# Mutating a minibinder against an archaeal PUA domain protein

The target is a PUA domain-containing protein from Archaea, possibly just one domain of it.

Target sequence: MSNSPDHLRKIRSIADYQLRRGAGEALFPKGVTVDLSPTTKRIRFISLNGELLATLKPTNSLFALTLAGASRLLKEFKPVTLRVIINKDVEEVIRHGNNVFSKHVISADNEIRPLDEVLVVNSGDTLLAVGRAILTGEEMLAFKRGIAVKIRRGVDGGNHE

Starting binder, 63 residues: MSKIQKKILPRSLKYFKEQVEFVKKNFPGDEEIASQLIQFNAENFIRRLKRILELDEEEEEEQ

A model of the two together, with the target as the first chain:
């Protein structure tokens, strides 16, 4: 179990870089456990109360969020922050892990940057999936074609395996 | 350049610069982390530029 100030500062700073200023505190409260690789001593897994919130990828020092991590951000940030809001017609396929195309996006946080982890939600702010933005939030609304978000995990399963 | 490219390109450059400054400010003693984040930021910016140019070509070809 690790809650050292240096580890917490680092993971919070990475989250603020990758996601949004303030995301570090929202995603990683005091009390998170930071698991290190036994051989490289790199940060690997961050959990809270036994539930995995994020993994730190060794190749790029960016987080991949679990649905639990995504849910923490959803609860802590008000709409539209970090959100990609999709139309109802594609909700079911997104819940099962299919990618979001620009034409599906009805609204998005304008400050989303390429390769951000984003919260894919319906108009009622219900979490459908977590994934990686391919476009900025502004590009998602401006472009008529192409993938806007590559989904890593839908709430009803699918391609996350 | 299309109207979309004229709006999007300056924003992409601004985000790139802001990300570089953030890494420099927040990871002064964490060289490996900082290096990986900056490399990722640069690769992402290059990918965005290529995509922006590809979309301009698609608009000219008309679908």
């Amino acid at each position: 179990m690790s809650n050292s100030p240096d580890h917490l500062r680092k993971i919070r700073s990475i989250a603020d870089y990758q996601l949004r200023r303030g995301a570090g505190e929202a995603l990683f409260p005091k009390g998170v456990t930071v698991d290190l690789s036994p051989t490289t001593k790199r940060i690997r897994f961050i959990s809270l109360n036994g539930e995995l919130l994020a993994t730190l990828k060794p190749t790029n020092s960016l987080f991949a969020l679990t649905l639990a991590g995504a849910s923490r951000l959803l609860k802590e940030f008000k709409p539209v922050t970090l959100r990609v809001i999709i139309n109802k017609d594609v909700e079911e396929v997104i819940r099962h892990g299919n990618n979001v195309f620009s034409k599906h996006v009805i609204s998005a946080d304008n400050e989303i940057r390429p390769l951000d982890e984003v919260l894919v939600v319906n108009s009622g702010d219900t979490l459908l999936a977590v994934g990686r933005a391919i476009l900025t939030g502004e590009e998602m609304l401006a472009f008529k074609r192409g993938i806007a978000v590559k989904i890593r995990r839908g709430v009803d399963g699918g391609n996350h395996e | 350049m299309s109207k979309i490219q004229k709006k999007i390109l300056p924003r992409s450059l601004k985000y790139f610069k802001e990300q570089v400054e953030f890494v420099k400010k927040n990871f002064p003693g964490d060289e490996e982390i900082a290096s990986q984040l900056i490399q990722f930021n640069a690769e992402n910016f290059i990918r965005r530029l290529k995509r922006i140019l590809e979309l301009d070509e698609e608009e000219e070809e008309e679908q």

The binding effects described here are predictions from computer-generated interfaces, so neither structures nor outcomes are measurements.

The binder presents two helices and their connecting loop. Its first helix lays Gln19, Phe22 and Val23 against target Tyr17, while Asp30 in the loop pairs with target Arg9 and Lys10. Its second helix runs past target residues 58 to 62, then on to target Pro114, Leu115 and Glu139.

Every mutation is in the binder. Each mutant is built on and compared with the template, the best design so far.

## Phe22Val and Arg48Ala

Phe22 rests against target Asp16, Tyr17 and Arg21, and Arg48 forms a salt bridge with target Glu139. With both mutations, predicted affinity falls, and the template stays. The mutant has no reliable modelled placement. Losing either the ring or the charge could be responsible.

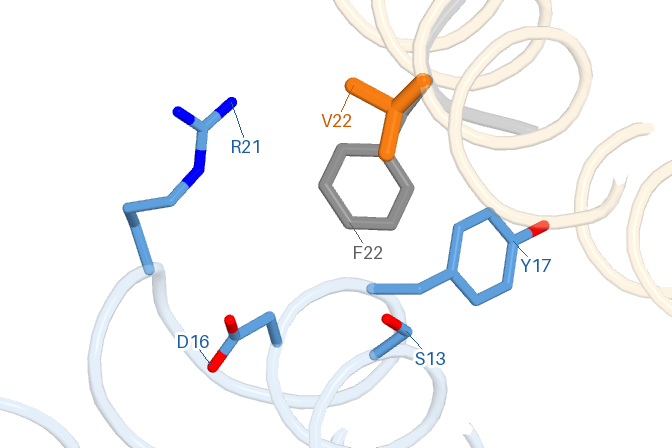
Phe22Val, overlaid on the template's pose near target Ser13, Asp16, Tyr17 and Arg21, with the old side chain gray, the new one orange and target residues blue. The close-ups each come from a single predicted structure, whose polar contacts are dashed; a bond that most other predictions lack is treated as absent in the text.

## Asn44Lys

Asn44, in the second helix, touches target Pro114 and Leu115 and hydrogen-bonds to the proline's backbone. Predicted binding goes up sharply, and this mutant becomes the template.

Lys44 gives up the hydrogen bond but keeps Leu115 and forms a salt bridge with target Asp116. Binder Glu43 also settles against Leu115. Lysine probably suits the site because its hydrocarbon stem can lie along the leucine while its charged tip reaches the aspartate.

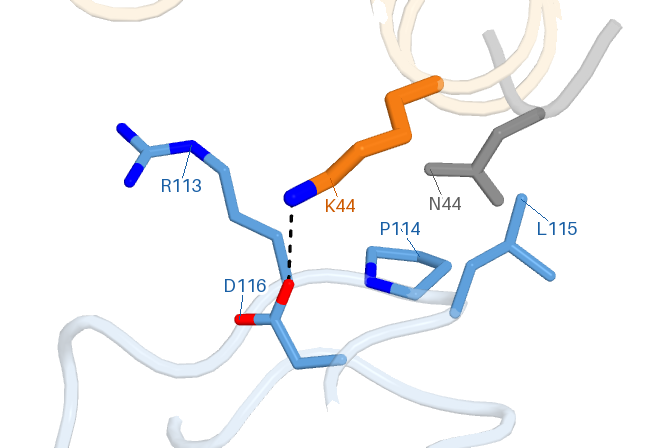
Asn44Lys beside target Arg113, Pro114, Leu115 and Asp116.

## Phe22Tyr

In this template, Phe22 contacts target Ser13, Asp16, Tyr17 and Arg21. Introducing tyrosine greatly decreases predicted affinity, so Phe22 stays.

Tyr22 still touches Tyr17 and hydrogen-bonds to the Ser13 backbone, but loses the other packing. Accommodating the hydroxyl may pull the ring from its seat: a new hydrogen bond need not repay lost fit.

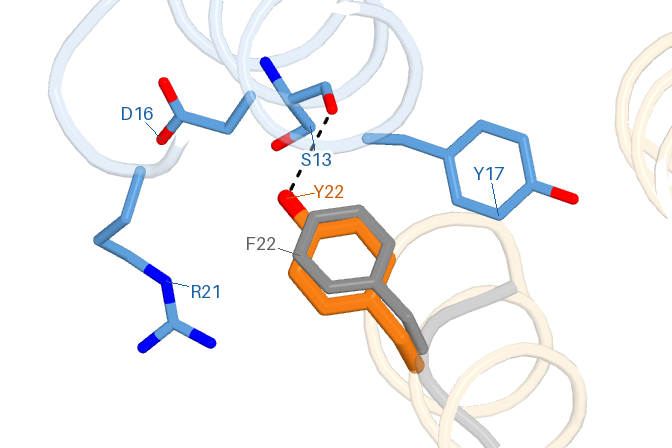
Phe22Tyr with target Ser13, Asp16, Tyr17 and Arg21.

## Phe40Trp and Arg48Glu

Phe40, in the second helix, lies on target Leu62 and Leu115, while Arg48 touches target Thr136 and pairs with Glu139. The prediction flags this pair as possibly neutral for affinity, and neither is kept.

Trp40 extends its contacts to target Tyr17 and Gln18, and Glu48 switches to target Arg113 and Pro114, forming a salt bridge with the arginine. However, binder Lys44 now sits near the like-charged Arg113, and binder Gln19 loses its bond to the Tyr17 backbone. Gains and losses may cancel.

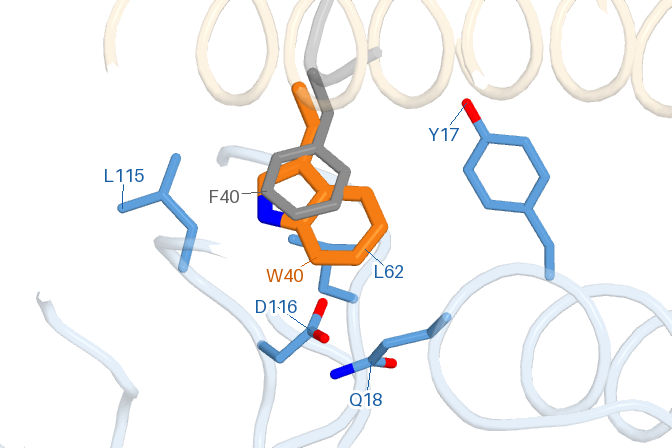
Phe40Trp among target Tyr17, Gln18, Leu62, Leu115 and Asp116.

## Tyr15Phe

Tyr15, in the first helix, leans on target Arg113. With its hydroxyl removed, computed affinity falls, and the template stands. Phe15 touches the same arginine, so the contacts do not explain the loss.

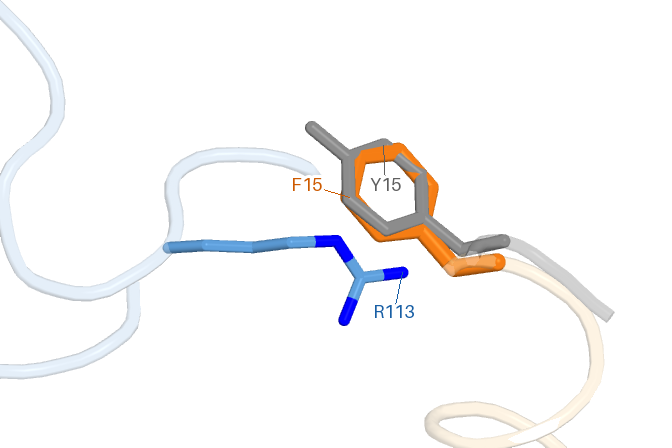
Tyr15Phe next to target Arg113.

## Gln19Leu

Gln19 packs against target Tyr17 and hydrogen-bonds to its backbone and to target Arg21. Predicted binding goes down steeply, and leucine is discarded. No dependable pose emerges. Leucine is similar in size but cannot make those hydrogen bonds, a likely cause.

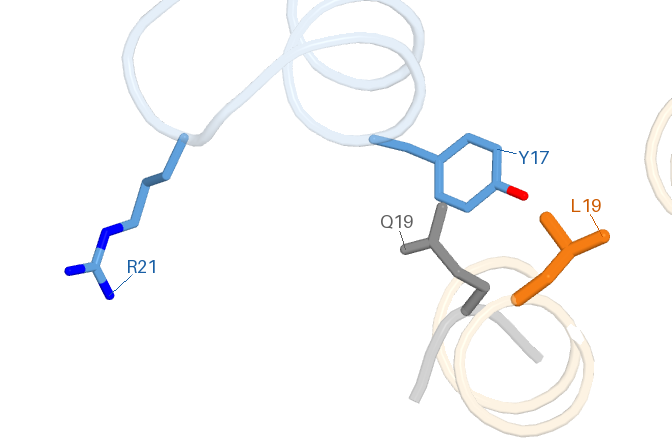
Gln19Leu near target Tyr17 and Arg21.

## Phe22Ile

Here isoleucine replaces the ring lying across target Ser13, Asp16, Tyr17 and Arg21. Introducing it greatly decreases predicted affinity, and Phe22 remains.

The binder's placement becomes uncertain. Given the valine and tyrosine mutants too, this site appears to need a flat, nonpolar ring, and hydrophobicity alone seems insufficient.

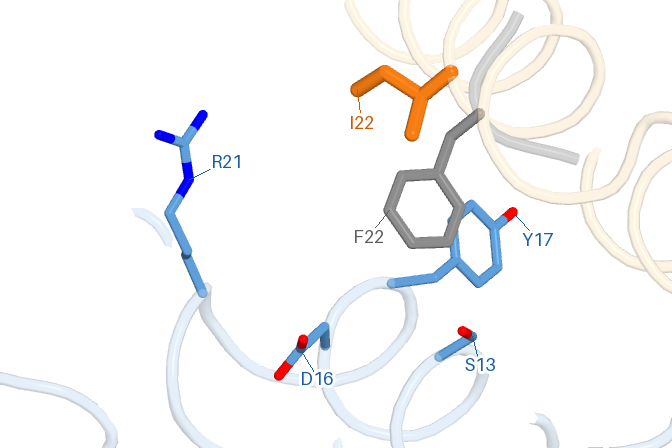
Phe22Ile with target Ser13, Asp16, Tyr17 and Arg21.

## Asp30Asn and Leu37Val

Asp30 forms a salt bridge with target Lys10. Leu37, in the second helix, touches target Tyr17 and Ser61, and its backbone hydrogen-bonds to that tyrosine. The prediction flags a large affinity loss, and both mutations are dropped.

The mutant finds no convincing pose. Asparagine removes a charge and valine shortens a packing side chain, but their effects cannot be separated.

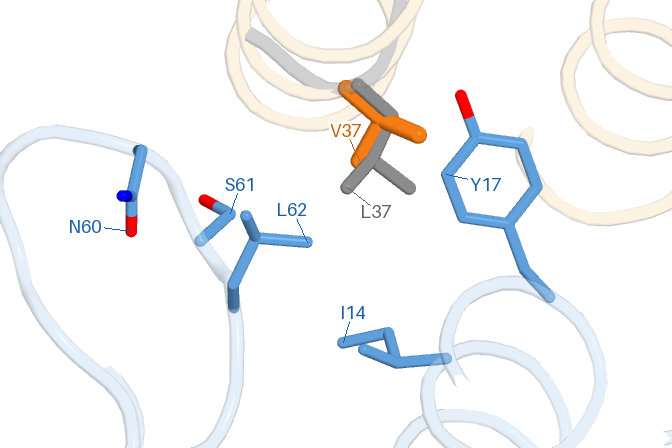
Leu37Val, overlaid on the template's pose near target Ile14, Tyr17, Asn60, Ser61 and Leu62.

## Glu32Asp

Glu32, early in the second helix, pairs with target Arg42. With aspartate, predicted affinity falls a long way, so glutamate stays.

The modelled docking is unreliable. The charge is preserved, but a side chain one carbon shorter may not reach the arginine, and aspartate is also less favorable in helices.

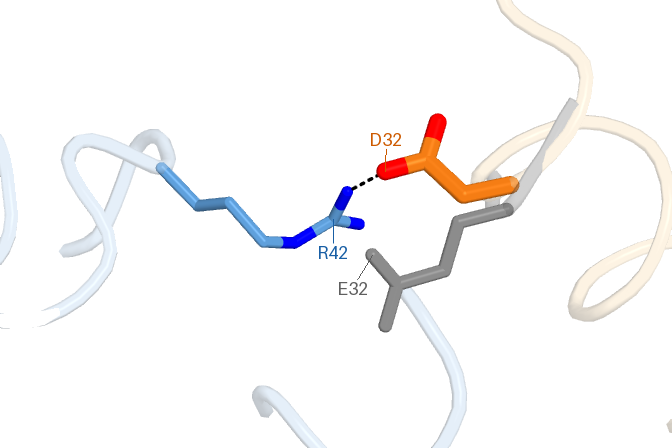
Glu32Asp beside target Arg42.

## Ile38Arg

Ile38, in the second helix, only grazes target Tyr17. Predicted binding goes down heavily, and arginine is rejected.

There is no trustworthy pose, and so marginal a contact hardly explains the loss. Isoleucine may instead help hold the binder's own helices together, a job that suits a charged residue poorly.

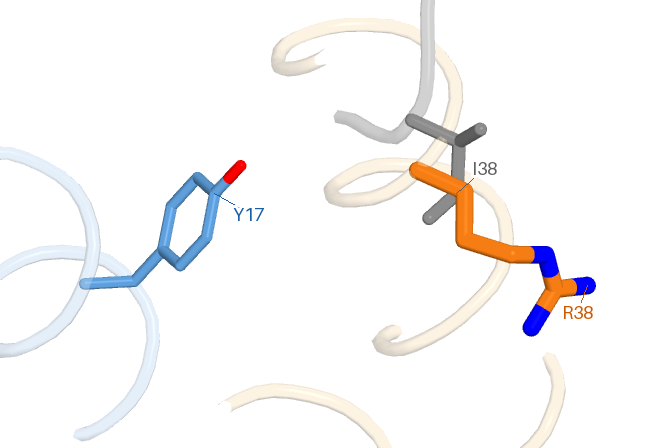
Ile38Arg near target Tyr17.

## Gln19Tyr

Tyrosine replaces the amide that bonds to target Arg21 and the Tyr17 backbone. Introducing it markedly decreases predicted affinity, and Gln19 is retained.

As with leucine, the complex has no well-defined arrangement. Tyrosine can hydrogen-bond, but probably cannot put its hydroxyl where the amide was.

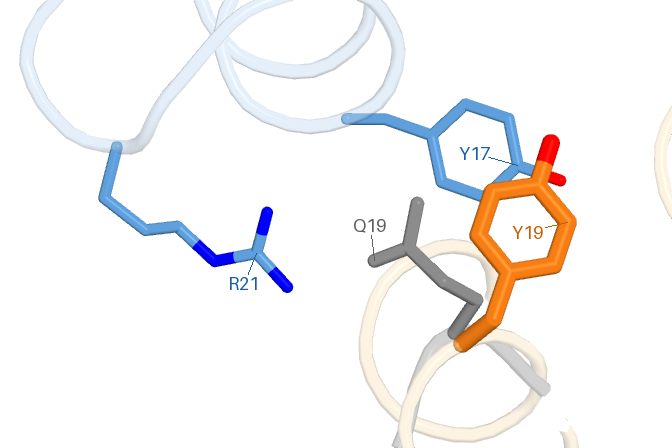
Gln19Tyr, overlaid on the template's pose near target Tyr17 and Arg21.

## Glu43Thr

Glu43, in the second helix, rests on target Leu115. The prediction flags a large loss of affinity, leaving the template unchanged.

Thr43 makes no consistent contact with the target. Glutamate's longer stem seems to supply packing that short, branched threonine cannot, and threonine may also weaken the helix.

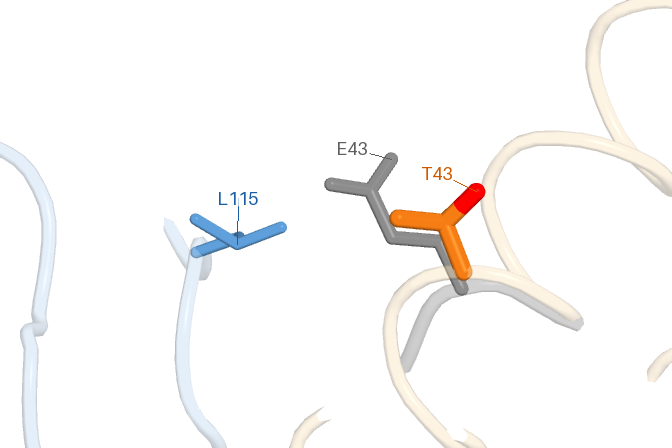
Glu43Thr next to target Leu115.

## Arg47Ile

Arg47, a helical turn further on, touches target Pro114. With isoleucine, predicted affinity rises, and this mutant becomes the template.

Ile47 contacts both Pro114 and target Leu115. The arginine had no salt bridge to lose, and a compact hydrophobic side chain plausibly matches this nonpolar patch better.

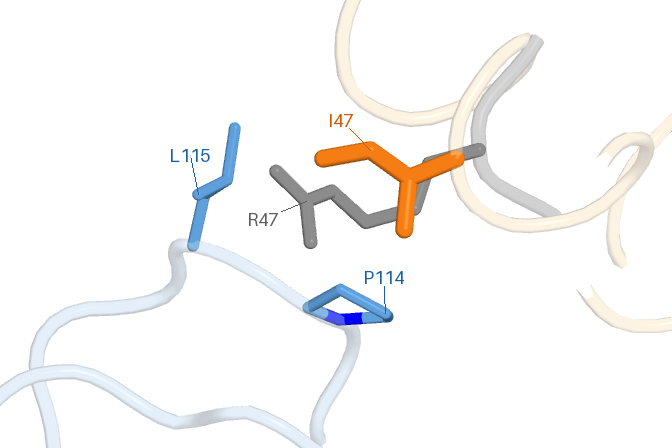
Arg47Ile against target Pro114 and Leu115.

## Lys24Leu and Phe40His

Lys24, in the first helix, has no lasting target contact, while Phe40 lies on target Leu62 and Leu115. Predicted binding goes up, and both mutations enter the template.

Leu24 also stays clear of the target. His40 keeps Leu62, leaves Leu115, and both packs against and hydrogen-bonds to target Tyr17. Binder Asn41 now engages that tyrosine too. A polar ring may suit this spot, but Leu24 could be stabilizing the binder, so neither mutation can take the credit alone.

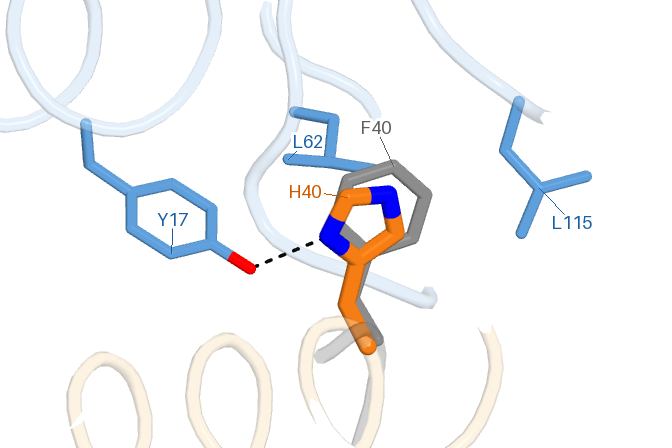
Phe40His among target Tyr17, Leu62 and Leu115.

## Tyr15Phe with Leu24, His40 and Ile47 present

Tyr15 still leans on target Arg113. Introducing phenylalanine into this template leaves predicted affinity about unchanged, and tyrosine is kept.

Phe15 holds the same contact, and binder Phe22 regains one with target Ser13. The earlier penalty does not recur, suggesting that the hydroxyl's value depends on the surrounding design.

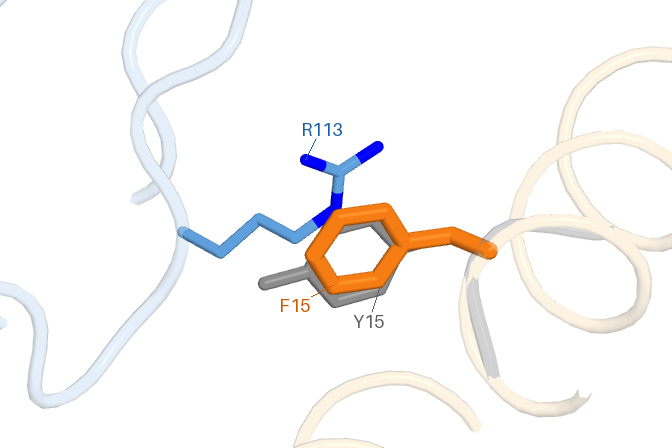
Tyr15Phe next to target Arg113.

## Gln19Glu

Gln19 still bonds to target Arg21 and the Tyr17 backbone. The prediction flags an affinity loss with glutamate, so the template stands.

Glu19 keeps its Tyr17 packing but trades those hydrogen bonds for a salt bridge with target Arg113, which binder Lys44 now approaches unfavorably. Glutamate shares glutamine's shape but cannot donate a side-chain hydrogen bond. Together with leucine and tyrosine, it suggests that the amide itself matters.

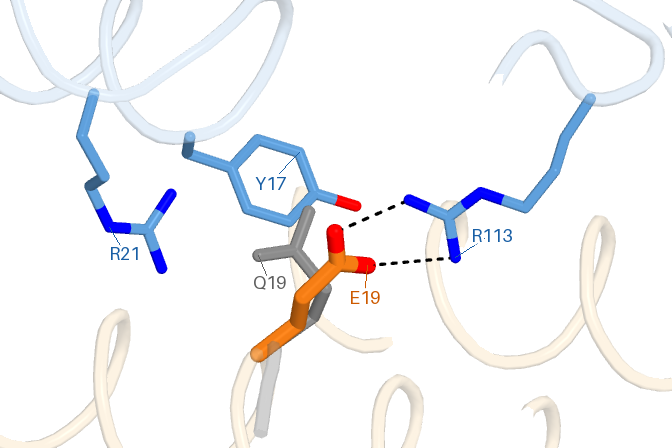
Gln19Glu with target Tyr17, Arg21 and Arg113.

## The best design

The best design carries Lys24Leu, Phe40His, Asn44Lys and Arg47Ile. It has a confidently modelled interface and is predicted to bind far better than the starting binder.

Final sequence: MSKIQKKILPRSLKYFKEQVEFVLKNFPGDEEIASQLIQHNAEKFIIRLKRILELDEEEEEEQ

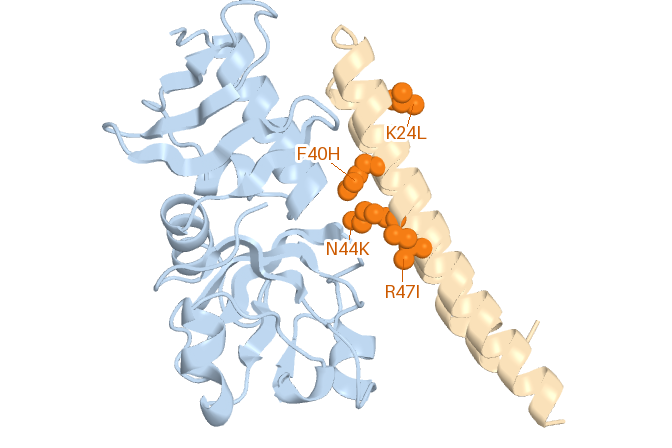
The whole final complex, with the target pale blue, the binder pale orange and side chains that differ from the start as orange spheres.

## What this target wants from a binder

Around target Tyr17, the predictions favor an amide at binder position 19 and an unsubstituted phenyl ring at 22. Histidine at 40 is favored together with leucine at 24.

Along target Pro114, Leu115 and Asp116, they favor long Glu43, positively charged Lys44 and hydrophobic Ile47. They also support keeping Glu32 opposite target Arg42, and Ile38 despite its scant contact. Tyrosine is the safer choice at 15. Binder Asp30, Leu37 and Arg48 all contact the target, but were changed only alongside other residues, so their individual importance is unresolved.

The predictions discourage shortening side chains at 32 or 43, placing arginine at 38, and trading the fit at 19 or 22 for a new polar contact.